# Shaping a helical minibinder for an archaeal Gins51 protein

The starting design is a 74-residue minibinder that lays two helices against a helical face of the Gins51 C-terminal domain-containing protein from Candidatus Woesearchaeota archaeon. Every structure and binding effect described here is computed, not measured.

Target sequence: MTTILINYETIYESLRREKFRKELQLLDKDFIKNVVKYLKEKEEIIISQKQKGGTFSKEVEKTENELLNTKKMIKELYEKRESKIMNLALISSRGSQSAEDIKVMLEEEKSLYESLIEPLNSHKKKLLDNLLNGFNSSKEADKPEDIKIDEKEGKKSLIRFLQPIPKFVAEDLNIYGPFDEEDIGFIPEKSAEVLITKNKAEEIKTNESKKNN

Starting design: NVEELLEAGEEAAEEAYEEAENEDDIKYGIDFFWQYLGQLYDKGKITKEEMKEVKKITKKKVDELIEKLKKENQ

The predicted pose of the binder on its target:
Amino acid sequence: MTTILINYETIYESLRREKFRKELQLLDKDFIKNVVKYLKEKEEIIISQKQKGGTFSKEVEKTENELLNTKKMIKELYEKRESKIMNLALISSRGSQSAEDIKVMLEEEKSLYESLIEPLNSHKKKLLDNLLNGFNSSKEADKPEDIKIDEKEGKKSLIRFLQPIPKFVAEDLNIYGPFDEEDIGFIPEKSAEVLITKNKAEEIKTNESKKNN
Amino acid sequence: NVEELLEAGEEAAEEAYEEAENEDDIKYGIDFFWQYLGQLYDKGKITKEEMKEVKKITKKKVDELIEKLKKENQ
């Protein structure tokens, strides 16, 4: 039986693990669905208790307090995980990834993680590159300005790994990996093309391929 | 087991203290742990004697932290 029961004590234990461990903690794949179910069942119990013993019974008050505390724990769990996921996305946008941490994300959380990487990297390229190179660019003779090489050389691709890939140094001189099968990485385009050509990864379709809609 | 619950109780008490500005904040913070113990007992995962032992030791720690907070607020 692989179904995980969700109730007050299992939510408490999940929150405690998340608070006291640095890494993102494993949750059951159906965690969100089962939390929603538990909250609904608890509300139905409150309704039944009000019909049986009256709106102001001690039984109703106790169950309502338990529900309130459960919701507070869920909010705190969400916020703790959200903070860890945002930090992971930030680190990944800078070229470093931890495959173990990515594997424990819920599917809904992977969507957030993946959606954050490209904007963070794009903003870094706009601002950090201008800070480091725009001062020198004021002379106009410091590099080939019309070729748009920067856009092509800095481009990254979102790929899914089809097999384990050890740590490597990409053309941007950043270290990537290690990755396992089914990991997702945001990898410099030329390195990603090599991996795809060798059937070690596959490209994840992005808005760039659909830009001309 | 009781040892793990005693560790959890101490952690809960210390976290409640760290986040607290007054005695009532500590009592609020530890209430989540009291409910957790109660759920374990109600579902037969711990005995009444085990619950009483964990409550006793954890409450002693809570009372010590309340006194510590009061001295800090003088």

The binder's second helix makes most of the contact. Its Phe32, Phe33 and Tyr36 gather around target Tyr12, Asp31 and Gln35 hydrogen-bond to target Asn69, and Lys43 forms a salt bridge with target Glu9. On the first helix, Glu11 and Glu15 pair with target Arg16 and Lys19.

Each variant edits the running best, initially this design. Residues belong to the binder unless marked as the target's.

## The second helix and its flanks

Does the binder hold the target better with Asp31Asn? No, predicted binding is about the same, and the edit is not kept. Asparagine loses the hydrogen bond to target Asn69, while Gln35 gains contact with target Glu66. Neither that bond nor the negative charge seems essential.

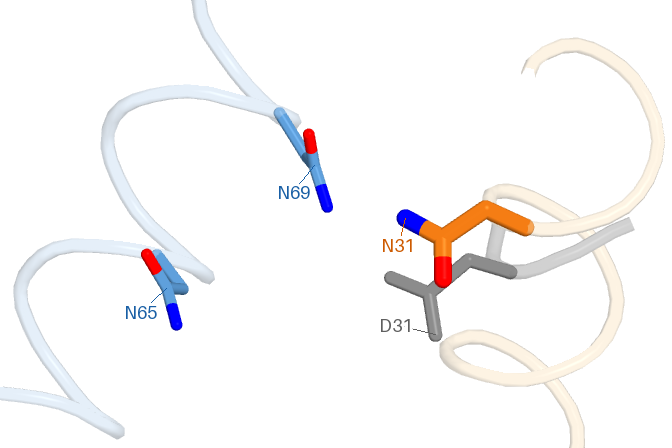
Asp31Asn beside target Asn65 and Asn69, with the old side chain gray, the new one orange and target residues blue. Throughout, dashed lines are the polar contacts of just the one model drawn; the discussion ignores those that don't recur across predictions.

Is binding better after Glu7Asn, Tyr36Trp and Lys43Leu, or not? It is predicted to be far worse, and no reliable bound arrangement emerges. Glu7 only grazes target Arg16, but Tyr36 hydrogen-bonds to target Glu13 and Lys43 pairs with target Glu9. Tryptophan lacks the hydroxyl and leucine the charge, so either could contribute.

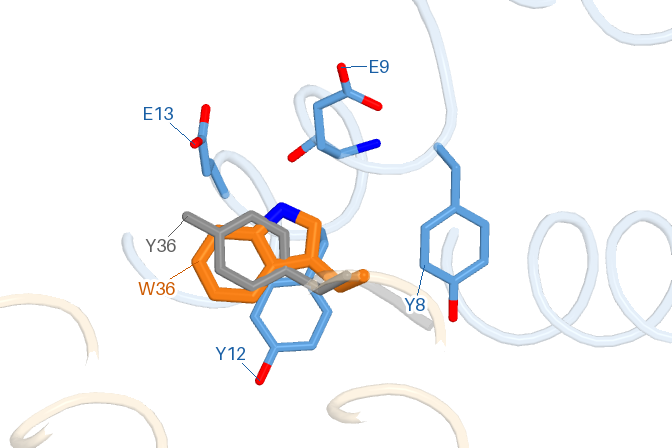
Tyr36Trp, laid onto the earlier design's pose, with target Tyr8, Glu9, Tyr12 and Glu13.

Could Glu15Asp, Tyr28Phe and Asp31Glu weaken the interaction? Yes, they are expected to weaken it. Asp15 keeps the salt bridge to target Lys19, but Phe28, without a hydroxyl, loses the hydrogen bond to target Lys72, and the longer Glu31 loses the one to target Asn69. These losses may add up, though no edit is isolated.

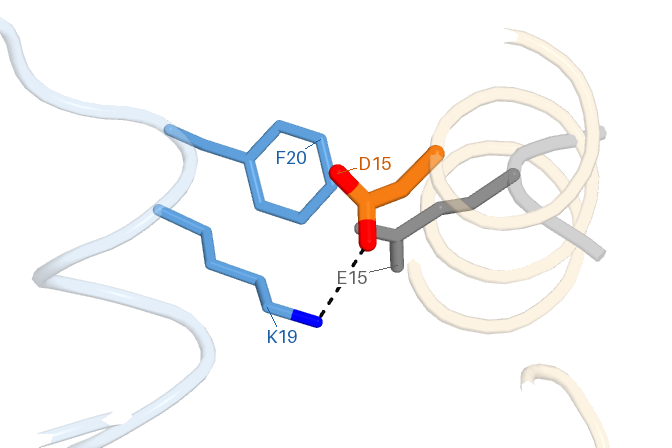
Glu15Asp with target Lys19 and Phe20.

Is binding diminished in the Lys43Tyr variant? Yes, modelled binding is diminished. Lysine's salt bridge with target Glu9 gives way to a ring that only brushes target Asn7 and Glu9, and Gln39 also loses touch with that glutamate. The bulky tyrosine apparently cannot place its polar group usefully.

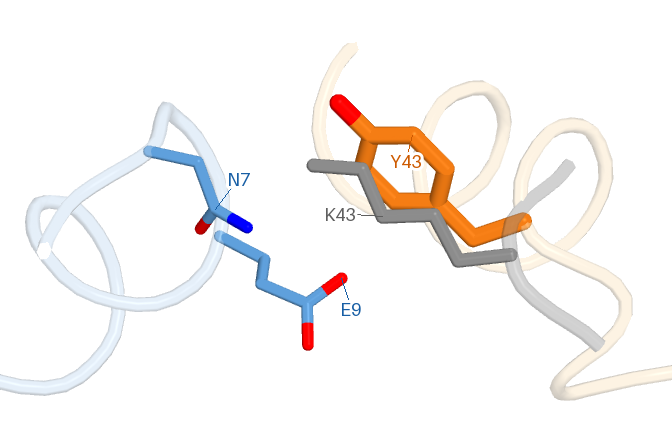
Lys43Tyr with target Asn7 and Glu9.

Is Tyr36His a good or a bad idea for binding? A bad one: predicted binding drops sharply, and the binder can no longer be placed with confidence. Tyrosine lies against target Glu9, Tyr12 and Glu13 and hydrogen-bonds to the last. Histidine's smaller ring probably cannot supply both that surface and that reach.

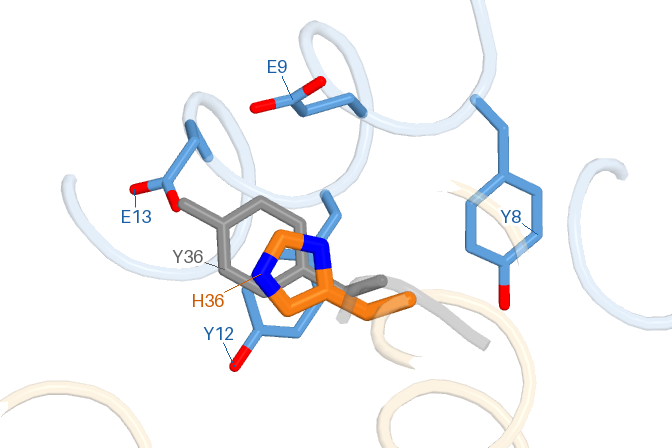
Tyr36His with target Tyr8, Glu9, Tyr12 and Glu13.

Does Glu15Ala compromise binding? Yes, computed binding suffers. Alanine touches target Phe20 but gives up the salt bridge to target Lys19, and Tyr28 loses its hydrogen bond to target Lys72. Removing a like charge near target Glu76 and gaining a bridge from Asp42 to target Lys62 apparently do not compensate.

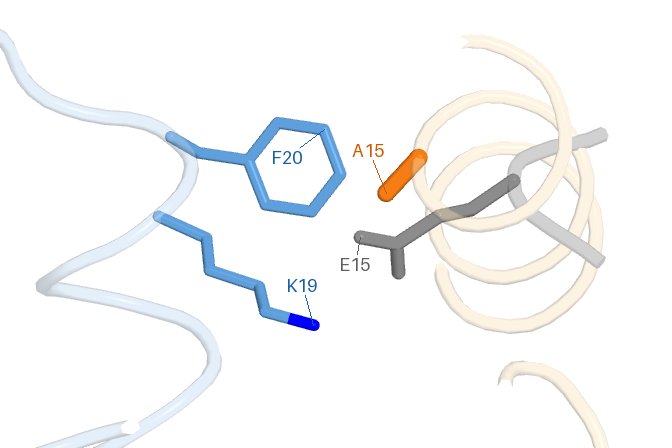
Glu15Ala with target Lys19 and Phe20.

## Polar contacts at target Asn69 and Glu9

Does the binder bind better with Asp31Ala? No, the prediction is far worse, with no dependable docking. Losing the hydrogen bond to target Asn69 is an incomplete explanation, since asparagine loses it harmlessly. Together, the variants suggest that this position needs a polar group of about aspartate's size.

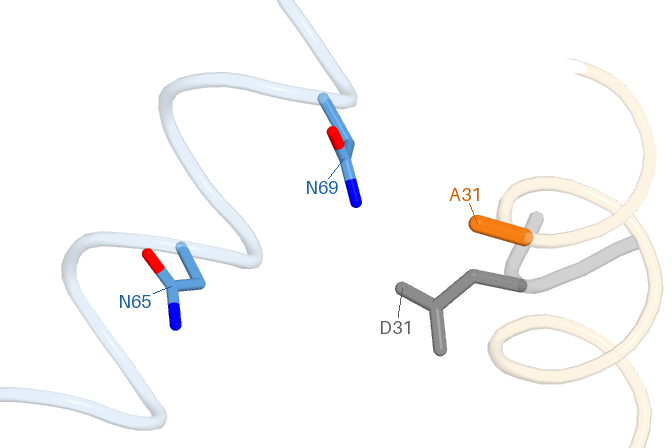
Asp31Ala with target Asn65 and Asn69.

Is binding better after Gln35Tyr, or not? It is modelled as much worse, and the binder's placement becomes uncertain. Glutamine's slender amide hydrogen-bonds to both target Tyr8 and Asn69. A rigid aromatic ring plausibly crowds that space.

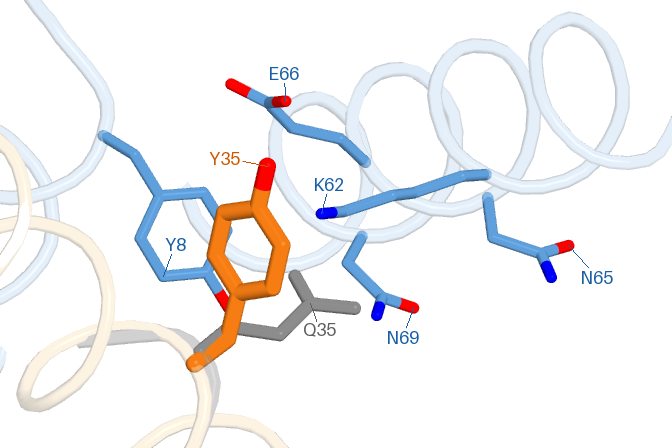
Gln35Tyr with target Tyr8, Lys62, Asn65, Glu66 and Asn69.

Could Lys43His weaken the interaction? Unlikely; it is predicted to strengthen it, and this variant becomes the running best. Histidine stays against target Glu9 and replaces the salt bridge with a hydrogen bond. Given the tyrosine result, a well-placed donor seems to matter more than a full charge or a ring alone.

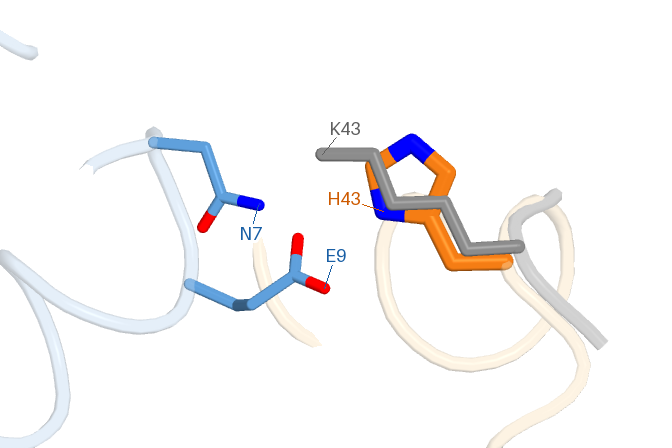
Lys43His with target Asn7 and Glu9.

## Across both binder helices

Is binding diminished in the variant with Glu15Ser, Tyr36Trp and Lys45Tyr? Yes, greatly so in the prediction, which yields no trustworthy complex. Lys45 hardly reaches target Glu9 in the running best, whereas Glu15 bridges to target Lys19 and Tyr36 bonds to target Glu13. Replacing those two is the likelier cause, though tryptophan is again not tested alone.

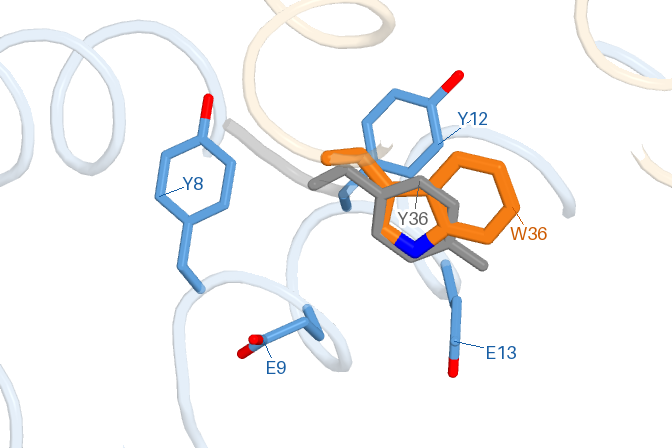
Tyr36Trp with target Tyr8, Glu9, Tyr12 and Glu13.

Are Glu11Pro, Glu15His and Phe32Ala a good or a bad idea? A bad one, as computed affinity falls steeply. The salt bridges to target Arg16 and Lys19 disappear, although His15 hydrogen-bonds to the latter. Ala32 still touches target Tyr12 but no longer reaches target Asn69, Lys72 or Met73. Proline may also strain the first helix.

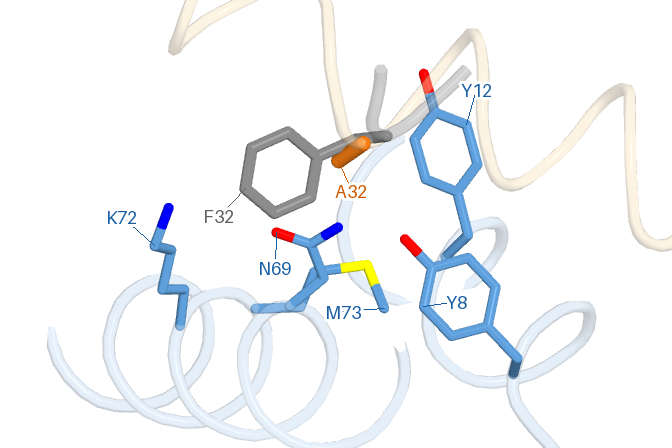
Phe32Ala with target Tyr8, Tyr12, Asn69, Lys72 and Met73.

Do Ala8Gly, Glu15Gln and Leu40Gly compromise binding? Yes, it is expected to weaken. Gly8 nearly loses target Arg16, Gly40 meets target Glu9 through a backbone hydrogen bond, and the salt bridge to target Lys19 passes from position 15 to Glu19. Hydrogen bonds from Tyr28 to target Lys72 and from Gln35 to target Tyr8 vanish, perhaps because flexible glycines loosen both helices.

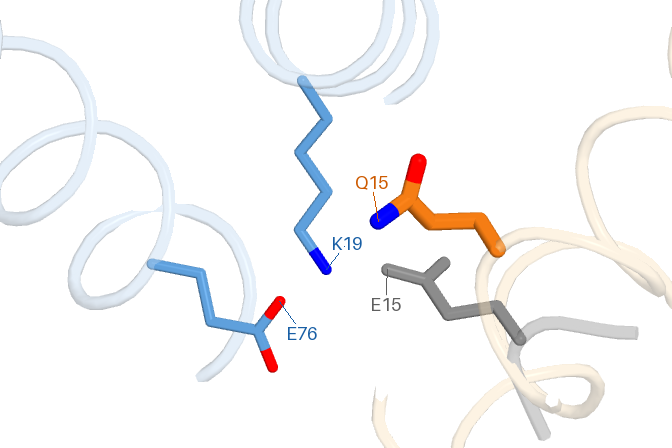
Glu15Gln with target Lys19 and Glu76.

Does the binder bind better with Ala8Ile, Phe32Pro and Gln39Phe? Yes, predicted binding is better, and all three join His43 in the running best. Ile8 reaches target Tyr12 as well as Arg16, and Phe39 spreads over target Asn7, Tyr8 and Glu9. Pro32 keeps the backbone hydrogen bond to target Tyr8 but gives up target Tyr12 and Met73.

Meanwhile, Tyr28's bond to target Lys72 now involves the backbone, and Gln35 and His43 lose their bonds to target Tyr8 and Glu9, respectively. Added nonpolar packing may outweigh these losses, but no single edit can take the credit.

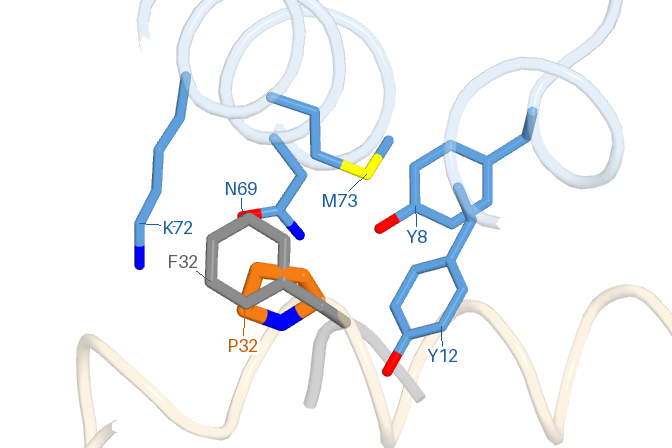
Phe32Pro with target Tyr8, Tyr12, Asn69, Lys72 and Met73.

## The acidic edges and the aromatic centre

Is binding better after Glu19Gln, or not? It is essentially unchanged in the model, so the running best keeps Glu19. Glutamine removes a negative charge near target Glu76 but finds no steady partner. The repulsion probably costs little.

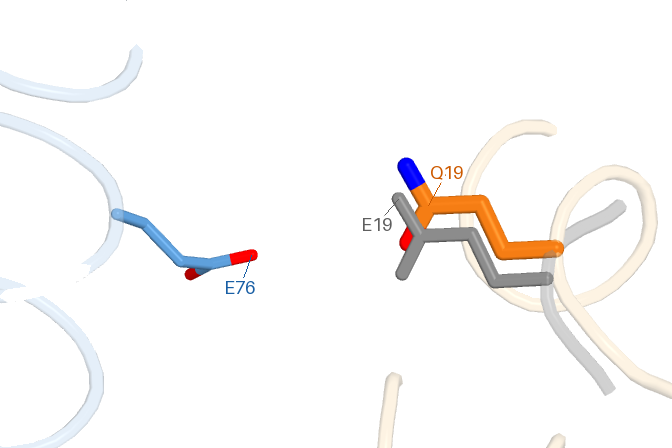
Glu19Gln with target Glu76.

Could Tyr28Gln, Pro32Trp and Tyr36Val weaken the interaction? Yes, they are predicted to weaken it severely, leaving no convincing bound position. The edits remove the rings lying against target Lys72 and Tyr12 and insert a large one between them. Valine's short reach is a reasonable suspect, given the Tyr36His result, but the effects cannot be separated.

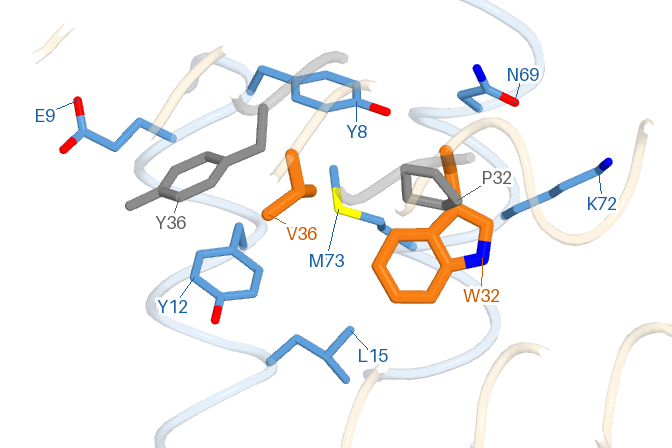
Pro32Trp and Tyr36Val with target Tyr8, Glu9, Tyr12, Leu15, Asn69, Lys72 and Met73.

Is binding diminished in the Leu40Gln variant? No, computed binding is enhanced, and this becomes the running best. Leucine merely rests against target Glu9, whereas glutamine hydrogen-bonds to it. His43 regains its own bond to that glutamate, and Phe39 trades contact with target Asn7 for target Glu66. An amide likely suits this acidic spot better than a hydrocarbon does.

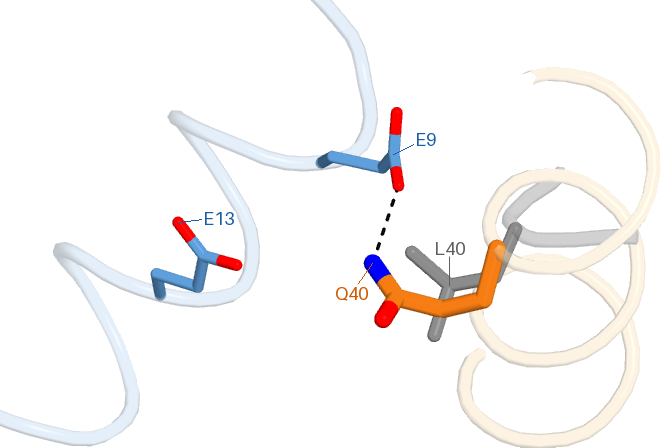
Leu40Gln with target Glu9 and Glu13.

## The whole interface

The best design overall carries Ala8Ile, Phe32Pro, Gln39Phe, Leu40Gln and Lys43His. Its interface is modelled with confidence, and it is predicted to bind far better than the starting design.

Final sequence: NVEELLEIGEEAAEEAYEEAENEDDIKYGIDPFWQYLGFQYDHGKITKEEMKEVKKITKKKVDELIEKLKKENQ

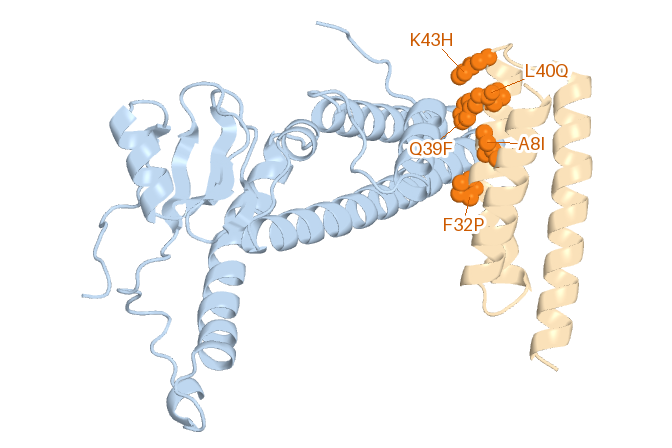
The final complex, with the target pale blue, the binder pale orange and the side chains that differ from the start as orange spheres.

The predictions favor tyrosine at binder position 36, against target Tyr12 and Glu13, with a short polar residue at 31 and glutamine at 35 beside target Asn69. They favor hydrogen-bond donors around target Glu9, namely glutamine at 40 and histidine at 43. Glutamate at 15 suits target Lys19, and the best design also retains Glu11 against target Arg16 and Tyr28 against target Lys72. Larger nonpolar side chains at 8 and 39 and proline at 32 are supported only as a set.

The predictions argue against replacing Tyr36, trimming 15 or 31 to alanine, and putting tyrosine at 35 or 43. Glycines at 8 and 40 and proline at 11 also look unfavorable, though that evidence comes only from combined edits.